The target is human protein NATD1.

Target sequence: MAHSAAAVPLGALEQGCPIRVEHDRRRRQFTVRLNGCHDRAVLLYEYVGKRIVDLQHTEVPDAYRGRGIAKHLAKAALDFVVEEDLKAHLTCWYIQKYVKENPLPQYLERLQP

Starting minibinder sequence: GRIRIRASPFEDDGVRLLFIRVYYRPDVSEREADRLQRRLERLARASELPDEELRERPRFRRIRPRGPEPGRPLFRFVIRDSREAYEEVVRAVQ

All structures and effects on binding described here come from computational prediction, not from laboratory measurement.

The first mutant changes binder phenylalanine 10 to alanine, removing a ring on the first strand that rests against the target's Val48, Gly49 and Ile52. It is predicted to be a far worse binder than the starting design, which remains the current lead. The complex can no longer be modelled with confidence. A methyl group is probably too small to cover this nonpolar patch.

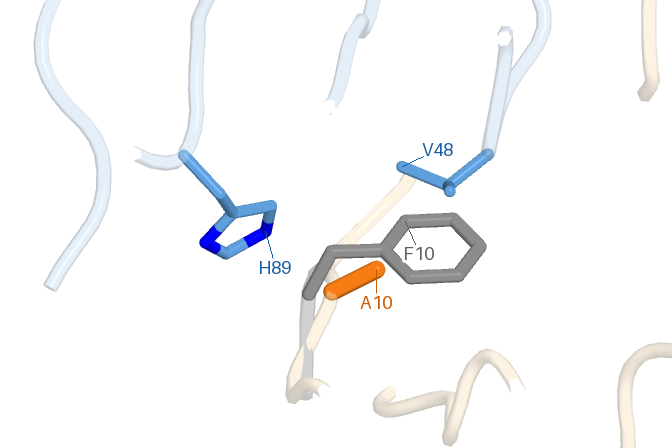
Phenylalanine 10 to alanine, with the old binder overlaid on the new pose, the old side chain in gray, the new one in orange, and target Val48 and His89 in blue. Here and below, any dashes link polar atoms that lie close in one sampled model; the text follows the consensus of the predictions, so the two can differ.

Arginine 57 to leucine alters a binder loop residue that only grazes target Tyr47 and Val48. With this substitution, the predicted grip on the target is about the same, and the lead is unchanged. Leucine settles against target Gly49, while elsewhere some packing is gained, some is lost, and a salt bridge to target Glu59 disappears. These changes may simply cancel.

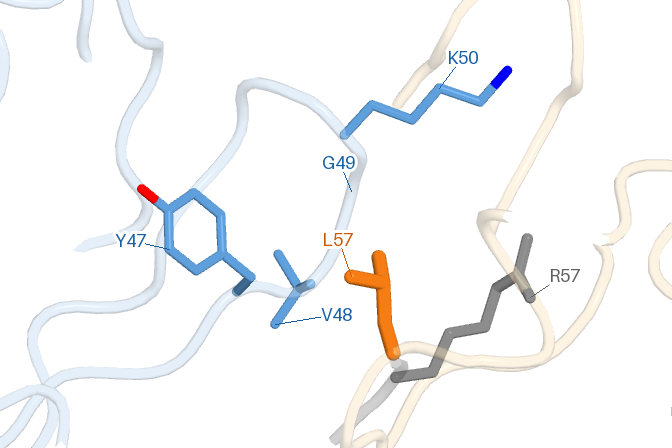
Arginine 57 to leucine, beside target Tyr47, Val48, Gly49 and Lys50.

On the binder's second strand, arginine 21 to asparagine shortens a side chain that lies against target Thr91 and hydrogen bonds to both that residue and the backbone of target Pro113. The substitution seems not to matter for predicted binding and is not kept. Asparagine scarcely reaches Thr91, which suggests that the arginine's hydrogen bonds are dispensable, or that new contacts from binder Glu56 to target Gly49 and Lys50 compensate.

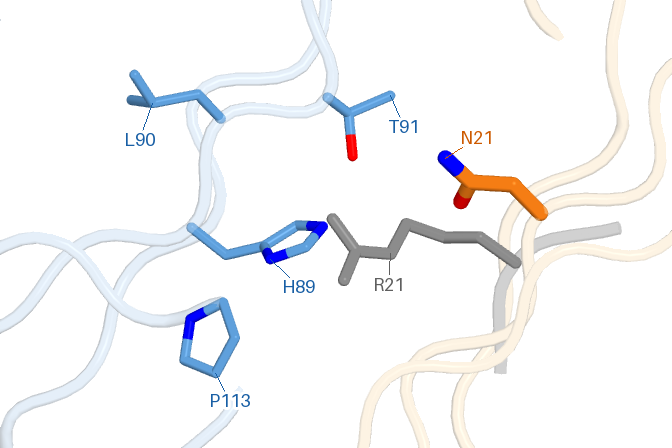
Arginine 21 to asparagine, with target His89, Leu90, Thr91 and Pro113.

Arginine 64 to leucine changes a binder loop residue with no lasting contact with the target. With leucine in place, the binder is predicted to underperform the current lead, so arginine stays. Leucine merely brushes target His57, and although some contacts form elsewhere, the salt bridges from binder Arg61 and Arg76 to target Glu46 and Asp54 are lost. The cost may be indirect, arising from a rearrangement of nearby side chains.

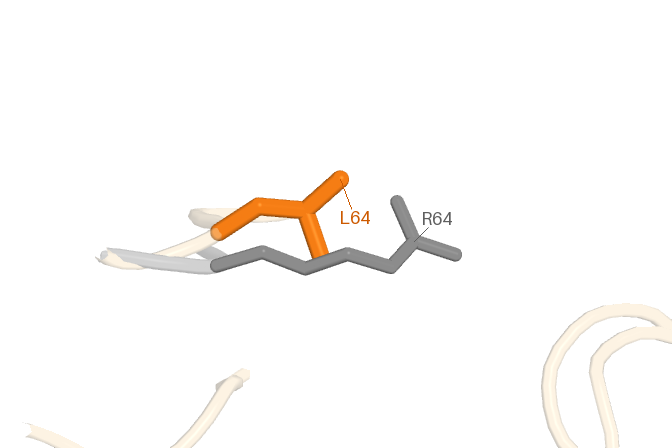
Arginine 64 to leucine, with no target residue near enough to be drawn.

Leucine 74 to asparagine, on the binder's fourth strand, replaces a side chain that sits against target Thr91. This mutant is predicted to be a much poorer binder than the current lead and is set aside. No reliable binding arrangement emerges. Since the two residues are similar in size, polarity is a likely cause, whether the amide disturbs the interface itself or the fold beneath it.

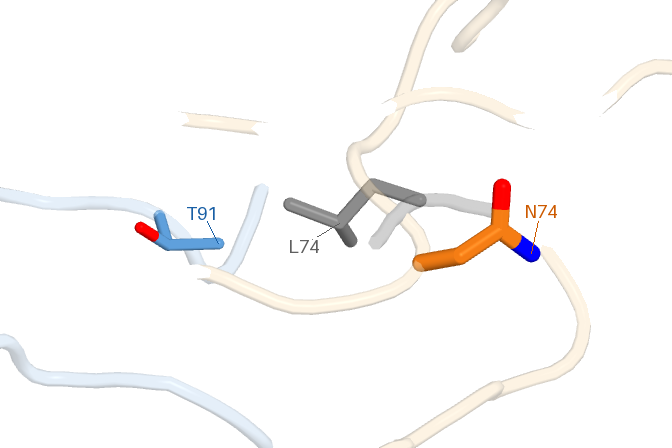
Leucine 74 to asparagine, with target Thr91.

Phenylalanine 19 to lysine exchanges a ring on the binder's second strand that touches target Val48, Asp54 and His89. The modelled grip becomes far weaker, and the lead keeps its phenylalanine. The mutant cannot be placed on the target with confidence. Lysine could in principle pair with Asp54, but a flexible, charged chain is probably a poor replacement for a broad nonpolar face.

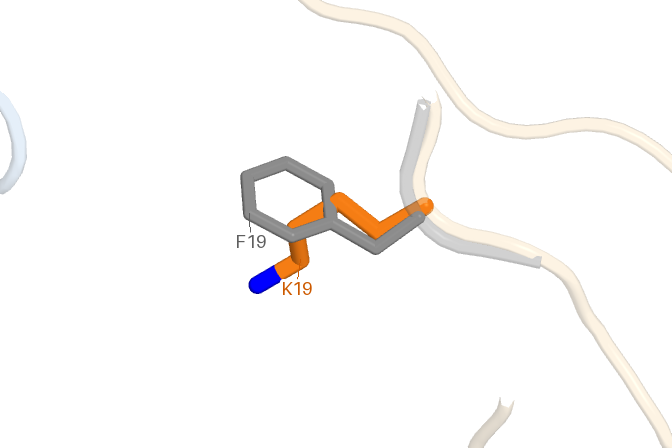
Phenylalanine 19 to lysine, with the old binder overlaid on the new pose and no target residue close enough to show.

Further along that strand, tyrosine 23 to phenylalanine removes the hydroxyl from a ring in marginal contact with target Thr91. The substitution seems to help predicted binding, and the mutant becomes the current lead. The new ring makes no persistent target contact in this model, although binder Arg21 now leans on target His89. The contacts do not clearly explain the gain, which may come from better packing within the binder.

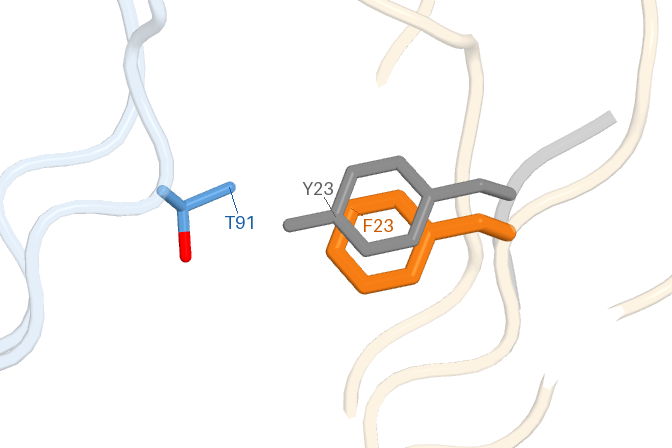
Tyrosine 23 to phenylalanine, with target Thr91.

A double mutant combines arginine 55 to methionine with arginine 57 to tyrosine. In the current lead, Arg55 on the second helix has no stable target partner, while Arg57 lies on target Tyr47 and hydrogen bonds to the backbone of target Val48. With both substitutions in place, the binder is predicted to match the lead, and neither is retained. Methionine remains unengaged, and tyrosine covers Tyr47 and Val48, perhaps making up in packing for the lost hydrogen bond.

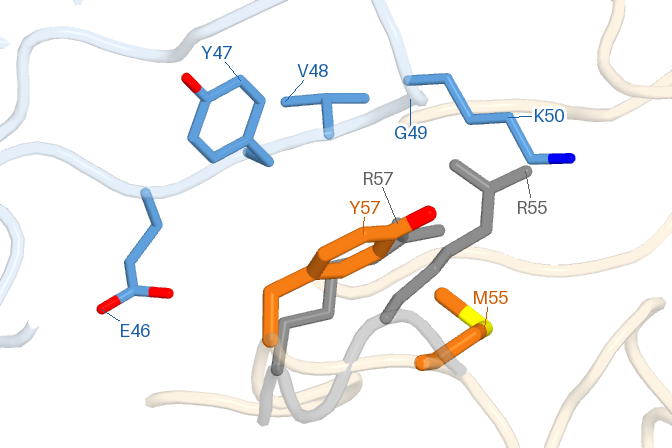
Arginine 55 to methionine and arginine 57 to tyrosine, with target Glu46 through Lys50.

Isoleucine 63 to histidine is paired with glutamate 69 to tyrosine. The isoleucine, on the binder's third strand, touches target Gln56, and the glutamate, in a loop, touches target Trp93. By prediction, this is probably a worse binder than the current lead, which stands. Histidine meets target His57, and tyrosine spreads across target Thr58, Val60, Ala70, Trp93 and Tyr94. A wider footprint thus need not improve predicted binding, though the effects of the two substitutions cannot be separated.

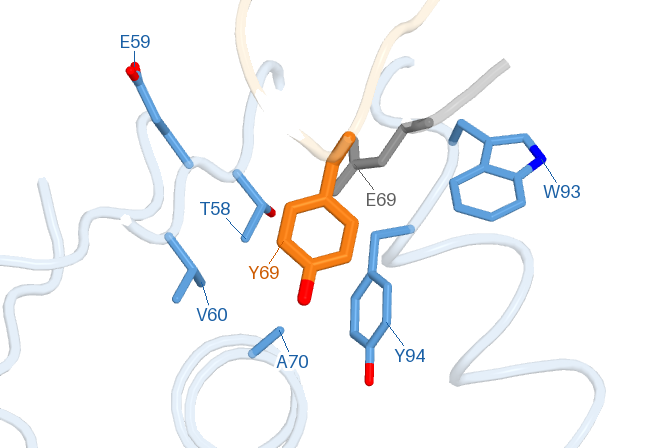
Glutamate 69 to tyrosine, among target Thr58, Glu59, Val60, Ala70, Trp93 and Tyr94.

Arginine 66 to serine trims a binder loop residue that skims target His57 and Glu59. With serine, the binder is expected to hold the target about as well as before, and the lead is unchanged. Serine makes the same glancing contacts, suggesting that neither the length nor the charge of arginine contributes much here.

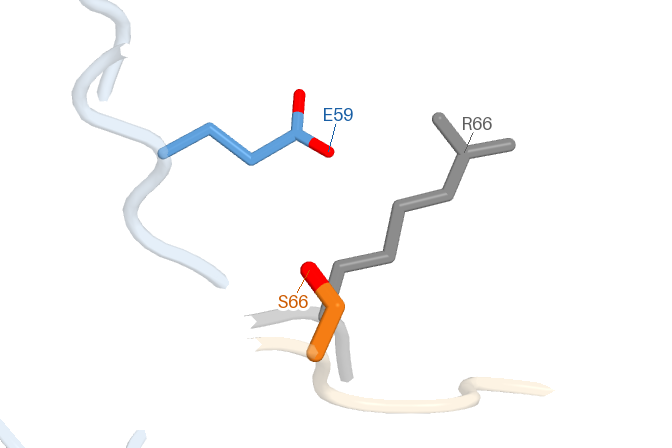
Arginine 66 to serine, with target Glu59.

Next to it, proline 65 to arginine replaces a binder residue in faint contact with target His57. This substitution appears neutral for computed binding and is not adopted. The new arginine finds no steady partner on the target. Binder Pro68 gains contacts with target Asp62 and Arg65, while binder Glu69 trades target Trp93 for His57, so the loop may have several comparable ways of lying on the surface.

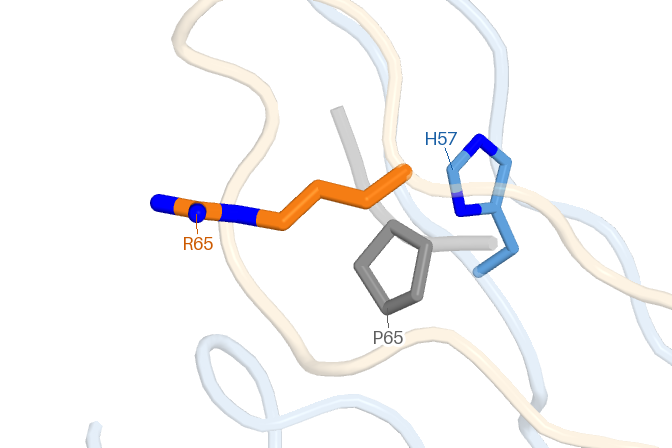
Proline 65 to arginine, with target His57.

Aspartate 51 to tryptophan changes a binder loop residue that only just reaches target Lys50. With tryptophan in place, the binder is predicted to fall far short of the current lead, and aspartate is kept. No dependable model of the complex results. So slight an original contact does not explain the loss; the bulky ring may distort the loop, or the negative charge near Lys50 may matter.

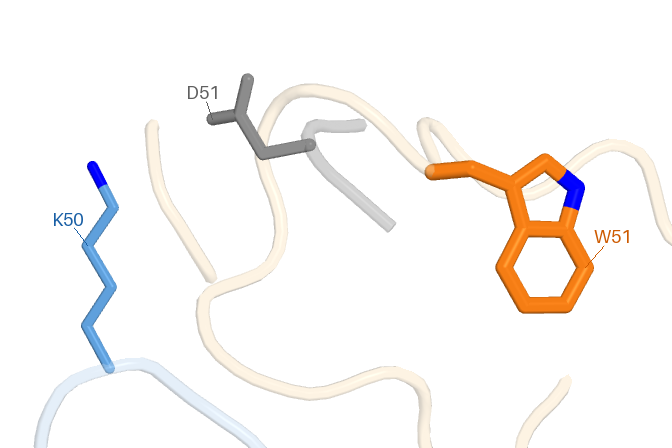
Aspartate 51 to tryptophan, with target Lys50.

Aspartate 12 to proline falls on the binder's first strand, where aspartate rests on target Gly49 and Lys50 and hydrogen bonds to the latter's backbone. The mutant is predicted to bind far less well than the current lead and is discarded. The binder adopts a different pose, with the proline against target Trp93. Proline cannot reproduce aspartate's hydrogen bonding and tends to disrupt strands, either of which could undo the original fit.

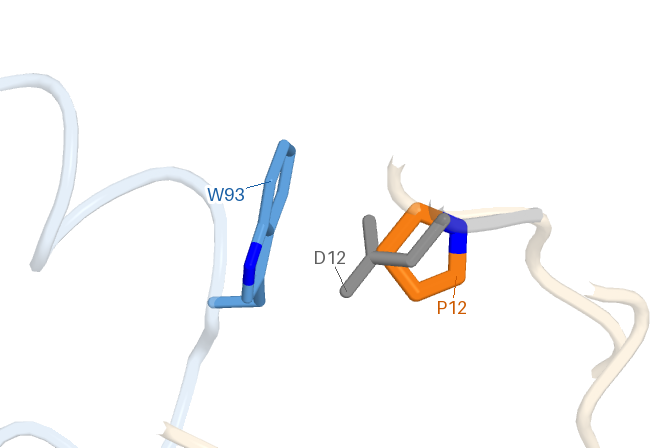
Aspartate 12 to proline, with target Trp93 and the old binder overlaid on the new pose.

Isoleucine 63 to leucine comes together with arginine 76 to serine. The isoleucine touches target Gln56, while the arginine, on the binder's fourth strand, lies against target Glu46 and Gln56 and forms a salt bridge with target Asp54. With this pair, the predicted grip improves, and the mutant becomes the current lead. Leucine keeps the contact with Gln56, and serine hydrogen bonds to it. A closer fit around that glutamine may outweigh the lost salt bridge, but neither substitution can be credited alone.

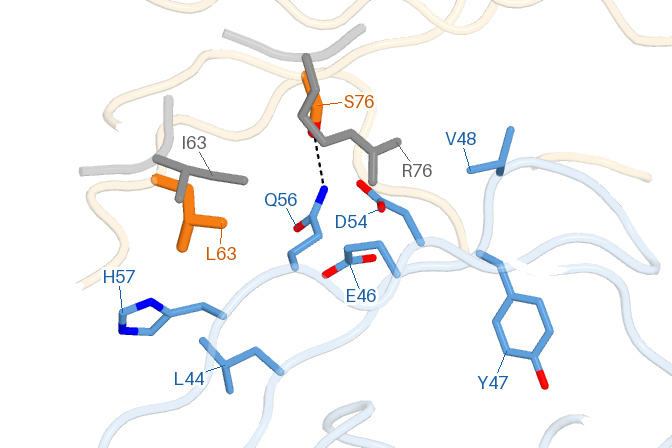
Isoleucine 63 to leucine and arginine 76 to serine, with target residues including Glu46, Asp54, Gln56 and His57.

Isoleucine 5 to valine shrinks a residue on the binder's first strand that has no sustained contact with the target. The substitution seems to benefit modelled binding and is carried into the current lead. Valine does not engage the target either, so the contacts offer no explanation. A small adjustment of the binder's own packing is one possibility.

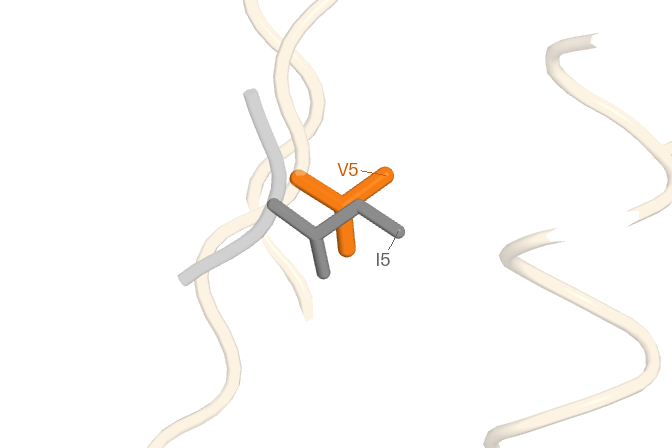
Isoleucine 5 to valine, with no target residue within drawing distance.

Arginine 66 to serine now recurs in this lead, where the arginine still only grazes target His57 and Glu59. With serine in place, the binder is predicted to equal the current lead, which is retained. The pose shifts, and serine sits against His57 while its backbone hydrogen bonds to target Trp93. Binder Phe23 and Pro65 lose the packing they have by now acquired on target Thr91 and His57, which may offset the gains.

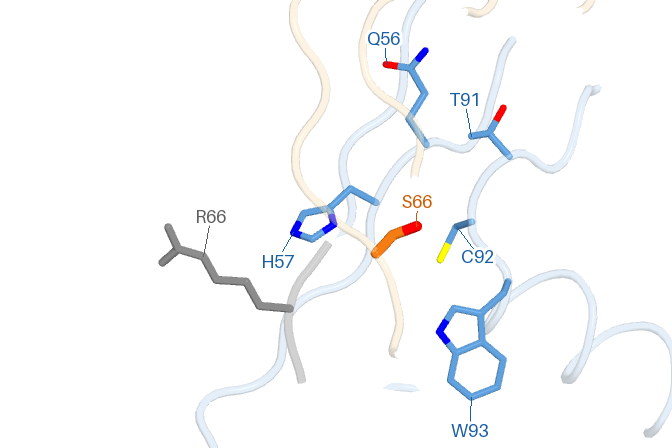
Arginine 66 to serine, with the old binder overlaid on the new pose and target Gln56, His57, Thr91, Cys92 and Trp93.

Arginine 66 to histidine replaces the same loop residue, with its light touch on target His57 and Glu59. This mutant is predicted to be about as good a binder as the current lead and is not taken forward. Histidine lies against Glu59 and hydrogen bonds to it. Such a bond, if exposed, probably gains little over the bonds to water that it replaces.

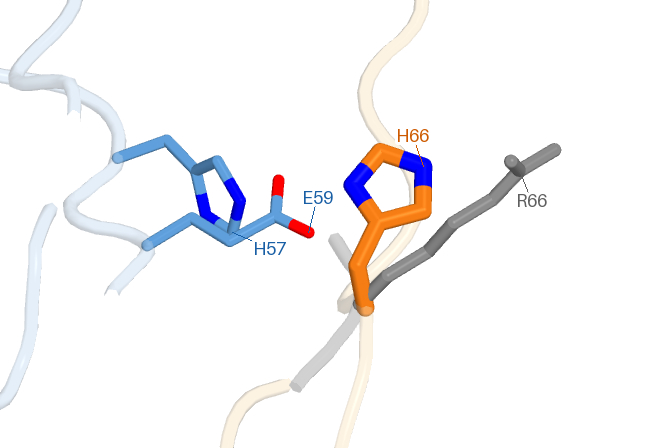
Arginine 66 to histidine, with target His57 and Glu59.

The best design overall carries isoleucine 5 to valine, tyrosine 23 to phenylalanine, isoleucine 63 to leucine and arginine 76 to serine. It is predicted to bind far better than the starting design, and its interface is modelled with confidence.

Final sequence: GRIRVRASPFEDDGVRLLFIRVFYRPDVSEREADRLQRRLERLARASELPDEELRERPRFRRLRPRGPEPGRPLFSFVIRDSREAYEEVVRAVQ

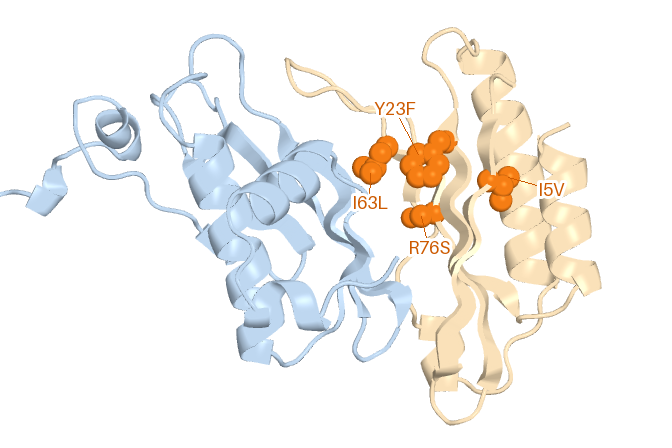
The whole final complex, with the target in pale blue, the binder in pale orange and the side chains that differ from the start as orange spheres.

Against NATD1, the predictions favor nonpolar coverage of the surface around target Val48. Binder Phe10 spans target Val48, Gly49 and Ile52, and binder Phe19 extends the cover to target Asp54 and His89, so both positions appear to call for a large hydrophobic side chain. Beside them, target Lys50 is held through its backbone by binder Asp12 and through its charge by binder Asp13, although the latter is untested. Binder Asp51 and Leu74 are also worth preserving, even though neither is a steady contact in the final complex.

Around target Gln56, the predictions favor leucine at binder position 63 together with a small hydrogen-bonding serine at 76, while binder Arg61 pairs with target Glu46 nearby. They also prefer phenylalanine to tyrosine at binder position 23, next to target Thr91, and valine to isoleucine at position 5, outside the interface. Binder positions 21, 55, 57, 65 and 66 tolerate the replacements tried, without predicted gain.

The changes to avoid, on these predictions, are a tiny side chain at binder position 10, proline at 12, lysine at 19 and a polar amide at 74. Added hydrophobic surface is no general remedy: tryptophan at binder position 51 is strongly disfavored and leucine at 64 plainly so, although the original loop residues hardly meet the target.